# Changing a minibinder against YedF

The target is the sulfurtransferase-like selenium metabolism protein YedF from Arcobacteraceae.

Target sequence: MEEKATRKLFSNKTYEKRQTIMQQDTKDKTVFLKSDKIGEGELGSMLIRGFLKAMVEQEKLPSKIICVNSAVLLTTTNDENDDALIALKDLQSKGVEIFSCGTCLDFYEKRDDLKVGVAGNAMDTIQTLLNTNTVTL

Starting binder: GKSVARELKIGGETLPLFLNEHEEKDGRYSYVLKISRSDGTKVIFPIKSEKDLKETMKELKEDNEKLYKKFMEMYKKIA

Backbone model:
Amino acid sequence: MEEKATRKLFSNKTYEKRQTIMQQDTKDKTVFLKSDKIGEGELGSMLIRGFLKAMVEQEKLPSKIICVNSAVLLTTTNDENDDALIALKDLQSKGVEIFSCGTCLDFYEKRDDLKVGVAGNAMDTIQTLLNTNTVTL
Amino acid sequence: GKSVARELKIGGETLPLFLNEHEEKDGRYSYVLKISRSDGTKVIFPIKSEKDLKETMKELKEDNEKLYKKFMEMYKKIA
């Protein structure tokens, strides 16, 4: 009983007034990033940055970007001028929700270094990947 | 446009909060607060005026004090 009382965040009036979740296409896209590169080396580093920059310019944007493994280095870099970070911040400002794997952040000792997005977890990540139209770069 | 993302842990649920600034064609700024729930629902507060801001503050405070305080932190940072 106490759990249910503490989980009620909004009154029914607030939900009726504010809940507008399904005015968009119900087939959400998720971009799943497994690396800070597309492929290897300097070219791979250039490619991930080029495609993220191009994504910013699209009329149709993903609803979510999920970063795991070395992709969390893109969301935690201290280089304010990194083209990937700039693109990710622009995507977030356009409504894209960006998540970085919490375990991955811990591995890289970057948990407190997020510059864009929020920490995510494996359960929510898998649920998202299984229930949305997922692409990977 | 500026954006701030935070997470808030309430009752075992972790809520992503996204506050985004939009520049209108006339040069004024408006804001949108989006709160995503784990069941796939989103609660959206468009903030296009001081009236919207006061209403958002009132509703959040009445519904959940921790959520209100987190919003105020985010709003102070972006605005």

All structures and binding effects described here come from computation, not from experiment.

## 1. Phe18Ile

Problem: Binder Phe18, in the second strand, packs against target Gln92, Glu97 and Phe99. How does isoleucine compare?

Solution: Predicted affinity decreases sharply, and the candidate has no reliable pose. A smaller, branched side chain probably cannot cover this patch as a flat ring does. The starting design remains the parent, the best design so far.

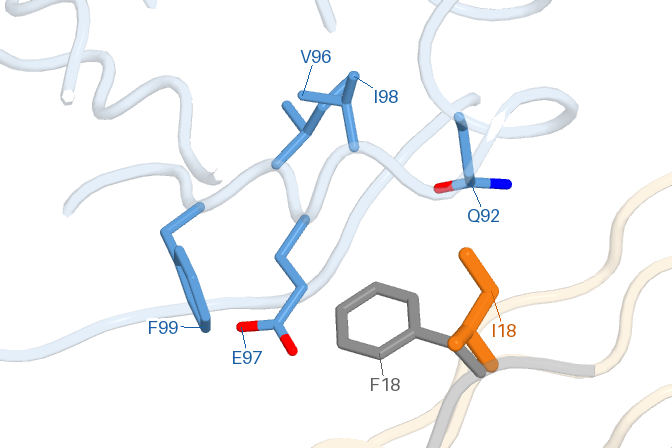
Phe18Ile near target Gln92, Glu97 and Phe99, with the old side chain gray, the new one orange and target residues blue. Only one of the repeated predictions is pictured each time, with dashes for its possible hydrogen bonds; a bond that most other predictions lack is treated as absent in the text.

## 2. Leu60Met

Problem: Leu60, in the binder's first helix, makes no consistent target contact. What does methionine do there?

Solution: The candidate is a poorer predicted binder, of uncertain placement, and is dropped. The contacts do not explain why.

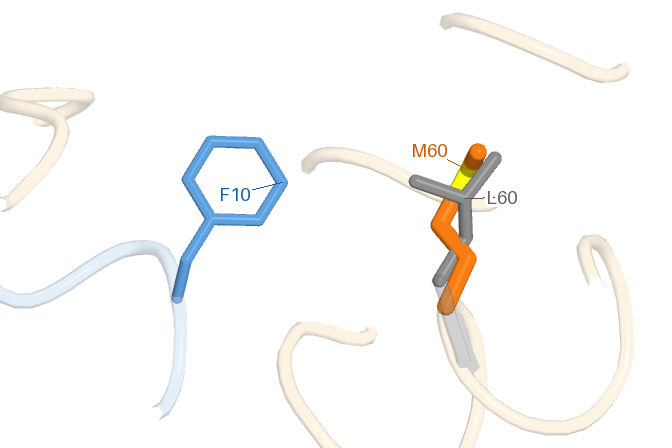
Leu60Met overlaid on the parent's pose, beside target Phe10.

## 3. Lys2Glu/Pro16Val

Problem: Binder Lys2, in a loop, grazes target Ser93, while Pro16, in the second strand, rests on target Phe99. What follows from glutamate and valine?

Solution: The pair is predicted to weaken binding and yields no dependable pose. Either the charge reversal or altered packing on Phe99 could be responsible. The parent stays.

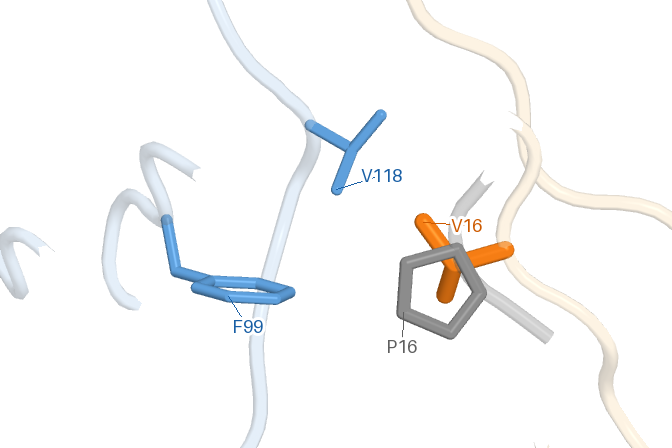
Pro16Val with target Phe99 and Val118.

## 4. Asn20Leu

Problem: Asn20, in the binder's second strand, hydrogen-bonds to the backbone of target Gln92 and packs on Ser93. How does the similarly sized leucine fare?

Solution: By the model, the candidate is far less likely to bind, and its position is unresolved. Leucine's side chain cannot hydrogen-bond, so it may leave that backbone group without a partner. Asparagine stays.

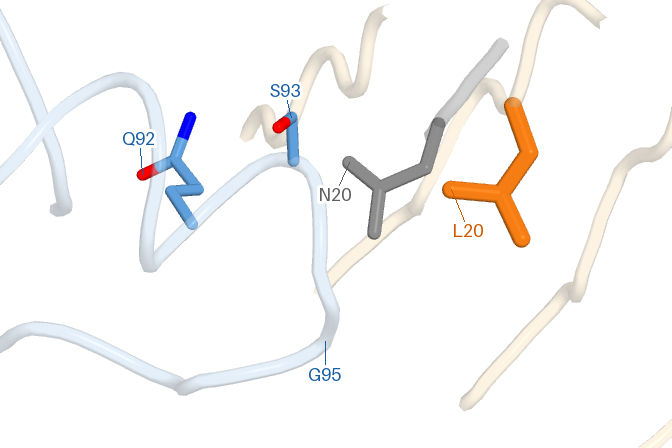
Asn20Leu overlaid on the parent's pose, near target Gln92, Ser93 and Gly95.

## 5. Ile35Tyr/Asn64Ile

Problem: Binder Ile35, in the third strand, brushes target Phe10, and loop residue Asn64 has no lasting contact. What happens with tyrosine and isoleucine?

Solution: Predicted affinity decreases steeply, with no trustworthy pose, so neither change is kept. Tyrosine might crowd its neighbors or isoleucine might strain the loop, but the effects cannot be separated.

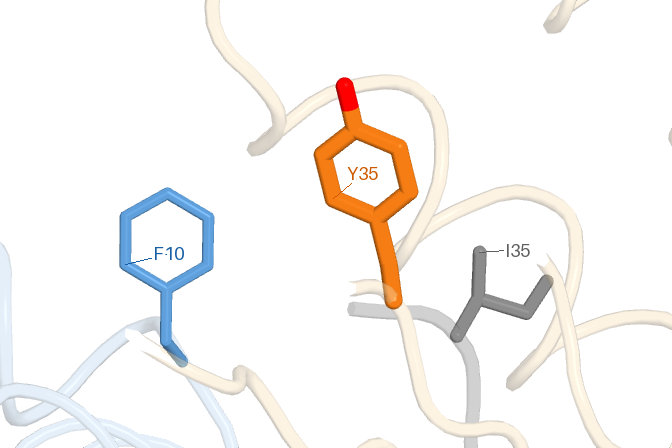
Ile35Tyr beside target Phe10.

## 6. Phe45Met

Problem: Phe45, in the binder's fourth strand, packs on Arg18 in a target loop. What is the effect of methionine?

Solution: The candidate is a better predicted binder and becomes the parent. Met45 only skims target Leu9, Arg18 and Gln19, but neighboring binder Pro46 gains a backbone hydrogen bond to Arg18. A slimmer, flexible side chain may let the strand settle against the loop.

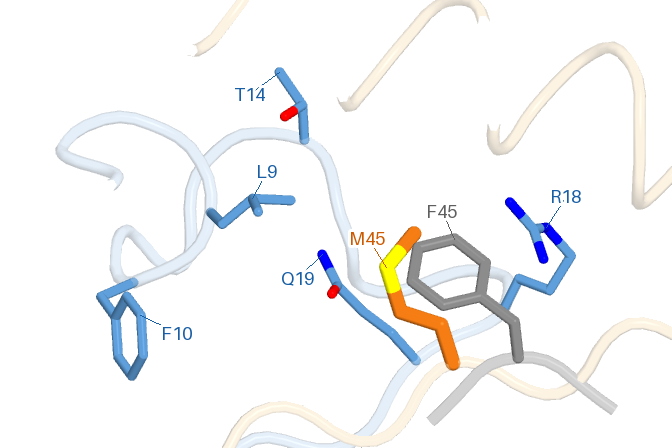
Phe45Met among target Leu9, Phe10, Arg18 and Gln19.

## 7. Asn20Arg/Leu60Phe

Problem: In this parent, binder Asn20 lightly touches target Gln92, Ser93 and Gly95, and Leu60 packs on target Leu9. How do the larger arginine and phenylalanine compare?

Solution: Together they are predicted to weaken binding greatly, leaving the pose in doubt. Both positions have already fared poorly with single changes, so either could contribute, perhaps through crowding. The parent stands.

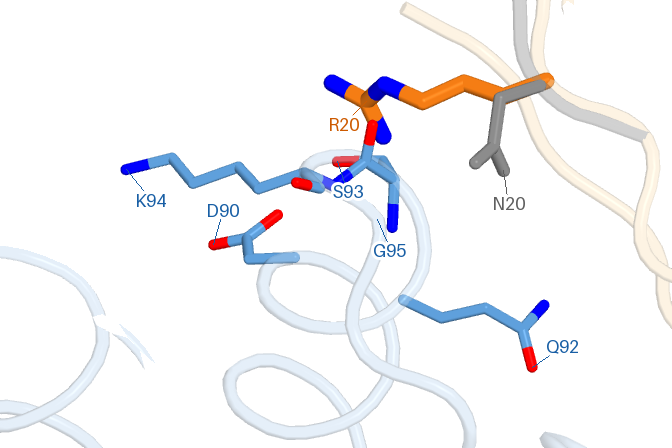
Asn20Arg overlaid on the parent's pose, near target Gln92, Ser93 and Gly95.

## 8. Glu7Met

Problem: Glu7, in the binder's first strand, makes glancing contact with target Arg111, Val118 and Ala119. What does an uncharged methionine bring?

Solution: The candidate is a much poorer predicted binder, lacks a credible pose and is set aside. Losing a negative charge near Arg111 may matter, though such faint contacts hardly explain so large an effect.

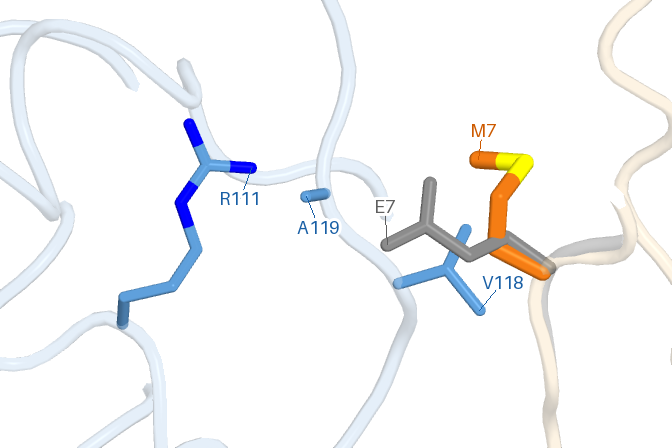
Glu7Met with target Arg111, Val118 and Ala119.

## 9. Gly12Asn/Phe18Trp

Problem: Binder Gly12 lies in a loop with no steady target contact, and Phe18 covers target Gln92, Glu97 and Phe99. What results from asparagine and tryptophan?

Solution: Predicted affinity increases, and both changes enter the parent. Trp18 keeps the old contacts and adds target Ile98 and Val118, while Asn12 finds no steady partner. Binder Glu7 now packs on Val118 and Ala119 and hydrogen-bonds to the Ala119 backbone. A broader ring plausibly suits this patch, consistent with Phe18Ile, although tryptophan is not tested alone.

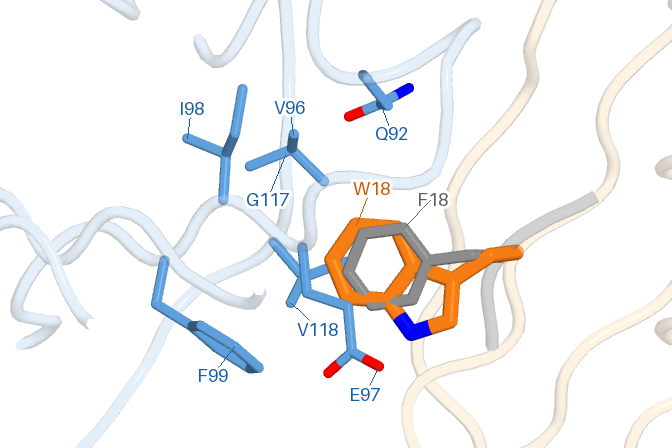
Phe18Trp against target Gln92, Glu97, Ile98, Phe99 and Val118.

## 10. Arg37Lys/Met45Lys

Problem: Arg37, in the binder's third strand, packs on target Phe10, while Met45 just reaches target Arg18 and Gln19. How does lysine at both positions fare?

Solution: This candidate is much less likely to bind, by the model, and cannot be placed with confidence. Lys45 would add positive charge near Arg18, a possible source of repulsion, but the pair does not isolate it. The parent is retained.

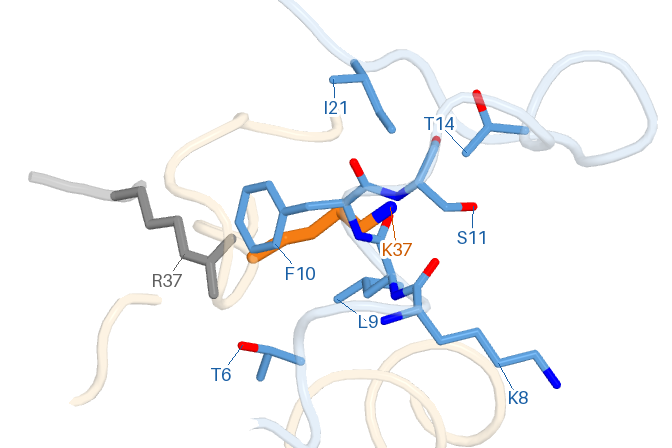
Arg37Lys overlaid on the parent's pose, near target Leu9, Phe10 and Ile21.

## 11. Ser3Tyr/Asp63Leu

Problem: Binder Ser3, in the first strand, hydrogen-bonds to target Gln92 and packs on Gln92 and Ser93. Asp63, in the first helix, lies against target Leu9. What do tyrosine and leucine do?

Solution: The changes are predicted to weaken binding severely, and no clear pose emerges. Tyrosine may be too bulky to reproduce serine's close hydrogen bond, though leucine's share is unknown here. The candidate is discarded.

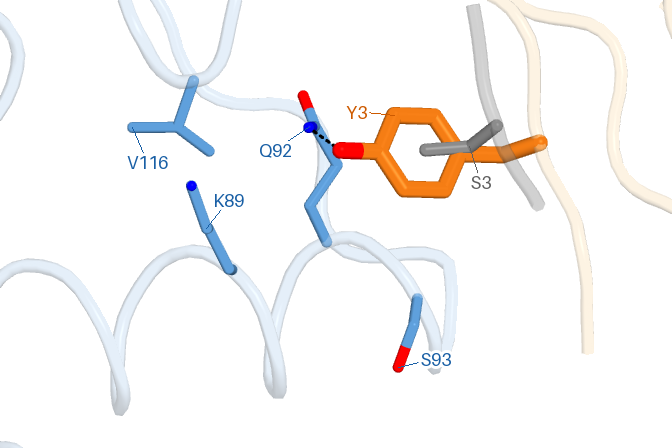
Ser3Tyr near target Lys89, Gln92 and Ser93.

## 12. Ile47Val/Glu59Asp

Problem: Binder Ile47, in the fourth strand, has no regular target contact. Glu59, in the first helix, packs on target Leu9, Lys17 and Gln19 and hydrogen-bonds to Gln19. What if each loses one carbon?

Solution: Predicted affinity decreases markedly, with an unreliable pose, and the parent stays. Aspartate may fall short of Gln19, or valine may loosen the binder's own packing.

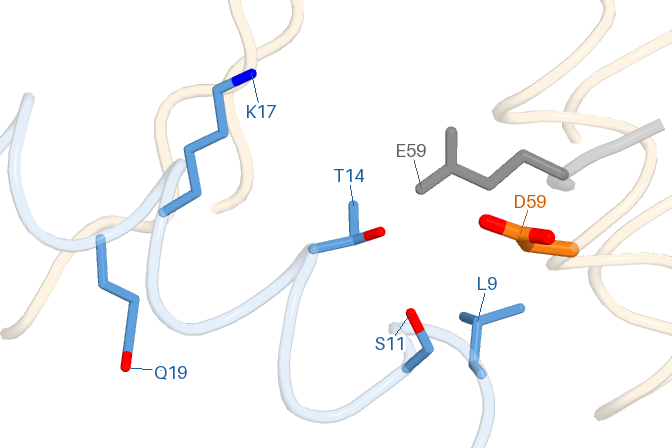
Glu59Asp with target Leu9, Lys17 and Gln19.

## 13. Lys42Ser

Problem: Lys42, in the binder's fourth strand, forms a salt bridge with target Glu97 and a backbone-to-backbone hydrogen bond with target Met22. How does serine compare?

Solution: The model makes this candidate far less likely to bind and gives it no settled position. Serine could still make the backbone bond, so losing the long, charged side chain is the likelier cause. Lysine stays.

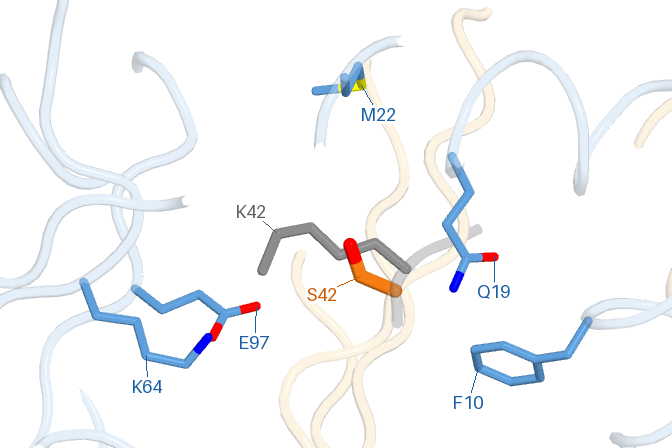
Lys42Ser near target Met22, Lys64 and Glu97.

## 14. Lys42Phe

Problem: The same binder lysine sits between target Met22 and Glu97. What happens with a large hydrophobic ring instead?

Solution: Phenylalanine also gives a much poorer predicted binder with a doubtful pose, and is not kept. Since neither a small polar residue nor a bulky nonpolar one substitutes, the salt bridge probably matters.

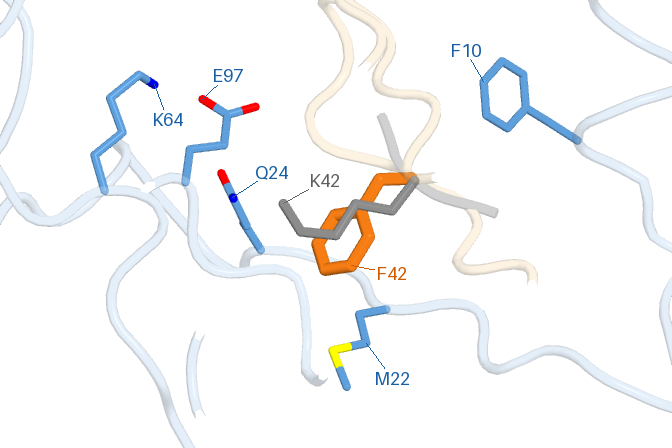
Lys42Phe near target Met22, Gln24 and Glu97.

## 15. Arg37Lys/Asp63Leu

Problem: Binder Arg37 rests on target Phe10, and Asp63 on target Leu9. What comes of combining lysine and leucine, each seen earlier with another partner?

Solution: This pairing is predicted to strengthen binding and becomes the parent. Lys37 still packs on Phe10, and Leu63 contacts target Lys8 as well as Leu9. Binder Ile10, Leu15 and Ile35 gain packing on target Glu2, Phe10 and Leu9, respectively.

Leucine plausibly suits this greasy helix face better than aspartate, though neither change can take sole credit. The result also points to Met45Lys and Ser3Tyr as the likelier liabilities in candidates 10 and 11.

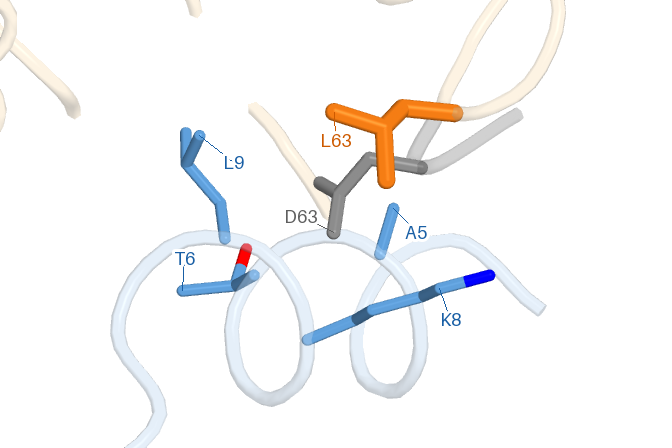
Asp63Leu against target Ala5, Thr6, Lys8 and Leu9.

## 16. Ser3His/Glu7Phe

Problem: Binder Ser3 hydrogen-bonds to target Gln92 and packs there and on Ser93. Glu7 packs on target Val118 and Ala119 and hydrogen-bonds to the Ala119 backbone. How do histidine and phenylalanine fare?

Solution: Predicted affinity decreases heavily, and the placement is uncertain. Histidine may crowd Gln92, and phenylalanine cannot supply glutamate's hydrogen bond. Either could be responsible, and the parent stands.

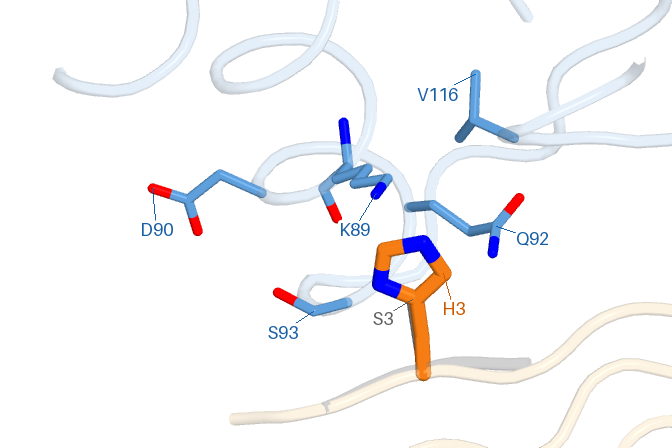
Ser3His overlaid on the parent's pose, near target Lys89, Gln92 and Ser93.

## 17. Pro16Tyr

Problem: Binder Pro16 packs on Phe99 and Val118, both in target strands. What does tyrosine do here?

Solution: The candidate is more likely to bind, by the model, and is carried forward. Tyr16 keeps both contacts and adds a hydrogen bond to target Asp124, while binder Lys42 gains packing on target Met22. Binder Glu7 loses its contacts with Val118 and Ala119. A ring with a polar tip appears to suit this hydrophobic patch and its acidic rim well enough to outweigh that loss.

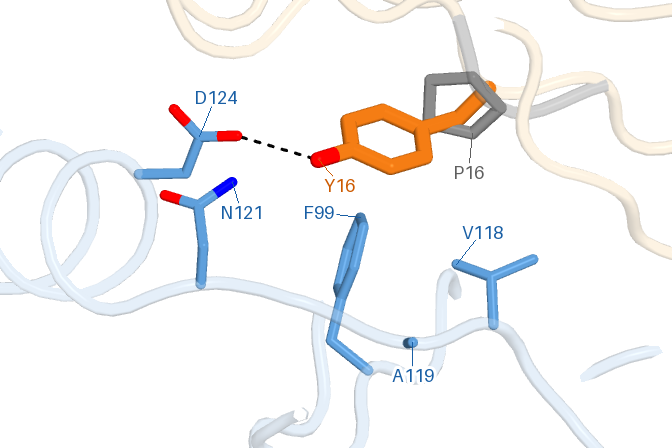
Pro16Tyr with target Phe99, Val118 and Asp124.

## The resulting design

Candidate 17 is the best overall, a far better predicted binder than the start, with a confidently modelled interface. It carries Gly12Asn/Pro16Tyr/Phe18Trp/Arg37Lys/Phe45Met/Asp63Leu.

Final binder: GKSVARELKIGNETLYLWLNEHEEKDGRYSYVLKISKSDGTKVIMPIKSEKDLKETMKELKELNEKLYKKFMEMYKKIA

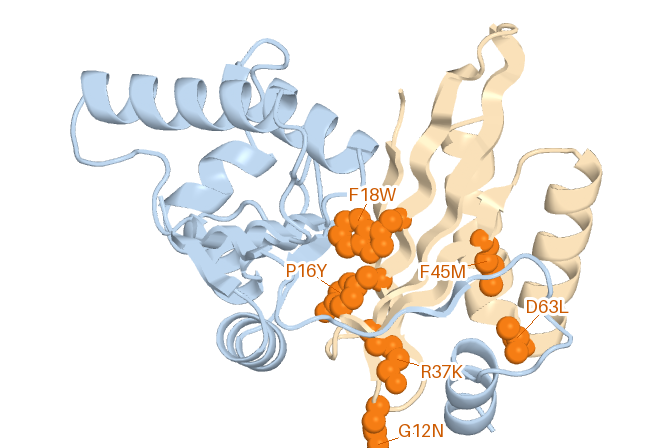
The final complex, with the target pale blue, the binder pale orange and the side chains that differ from the start as orange spheres.

## What this target wants from a binder

The predictions favor large aromatics over target Phe99 and Val118: tryptophan at binder position 18 and tyrosine at 16, whose hydroxyl can reach target Asp124. Nearby, they favor compact polar residues, binder Ser3 and Asn20, hydrogen-bonding to target Gln92. Target Glu97 is met by binder Lys34, Ser36 and Lys42, with Lys42 tolerating neither replacement tried.

Target Leu9 and Phe10 take nonpolar packing from binder Leu15, Ile35, Val43 and Leu63, joined by Lys37. The binder's fourth strand pairs with the backbone of target Thr20 and Met22, and flexible methionine is preferred at its position 45. Binder Asp52 and Glu55 form salt bridges with target Arg18, while Glu59 hydrogen-bonds to target Gln19.

The predictions argue against isoleucine at binder position 18, removing the charge at 42, and replacing Glu7, Asn20 or Leu60 with the residues tried. Less certainly, because these changes come only in pairs, they discourage rings at position 3, lysine at 45 and a shorter acid at 59.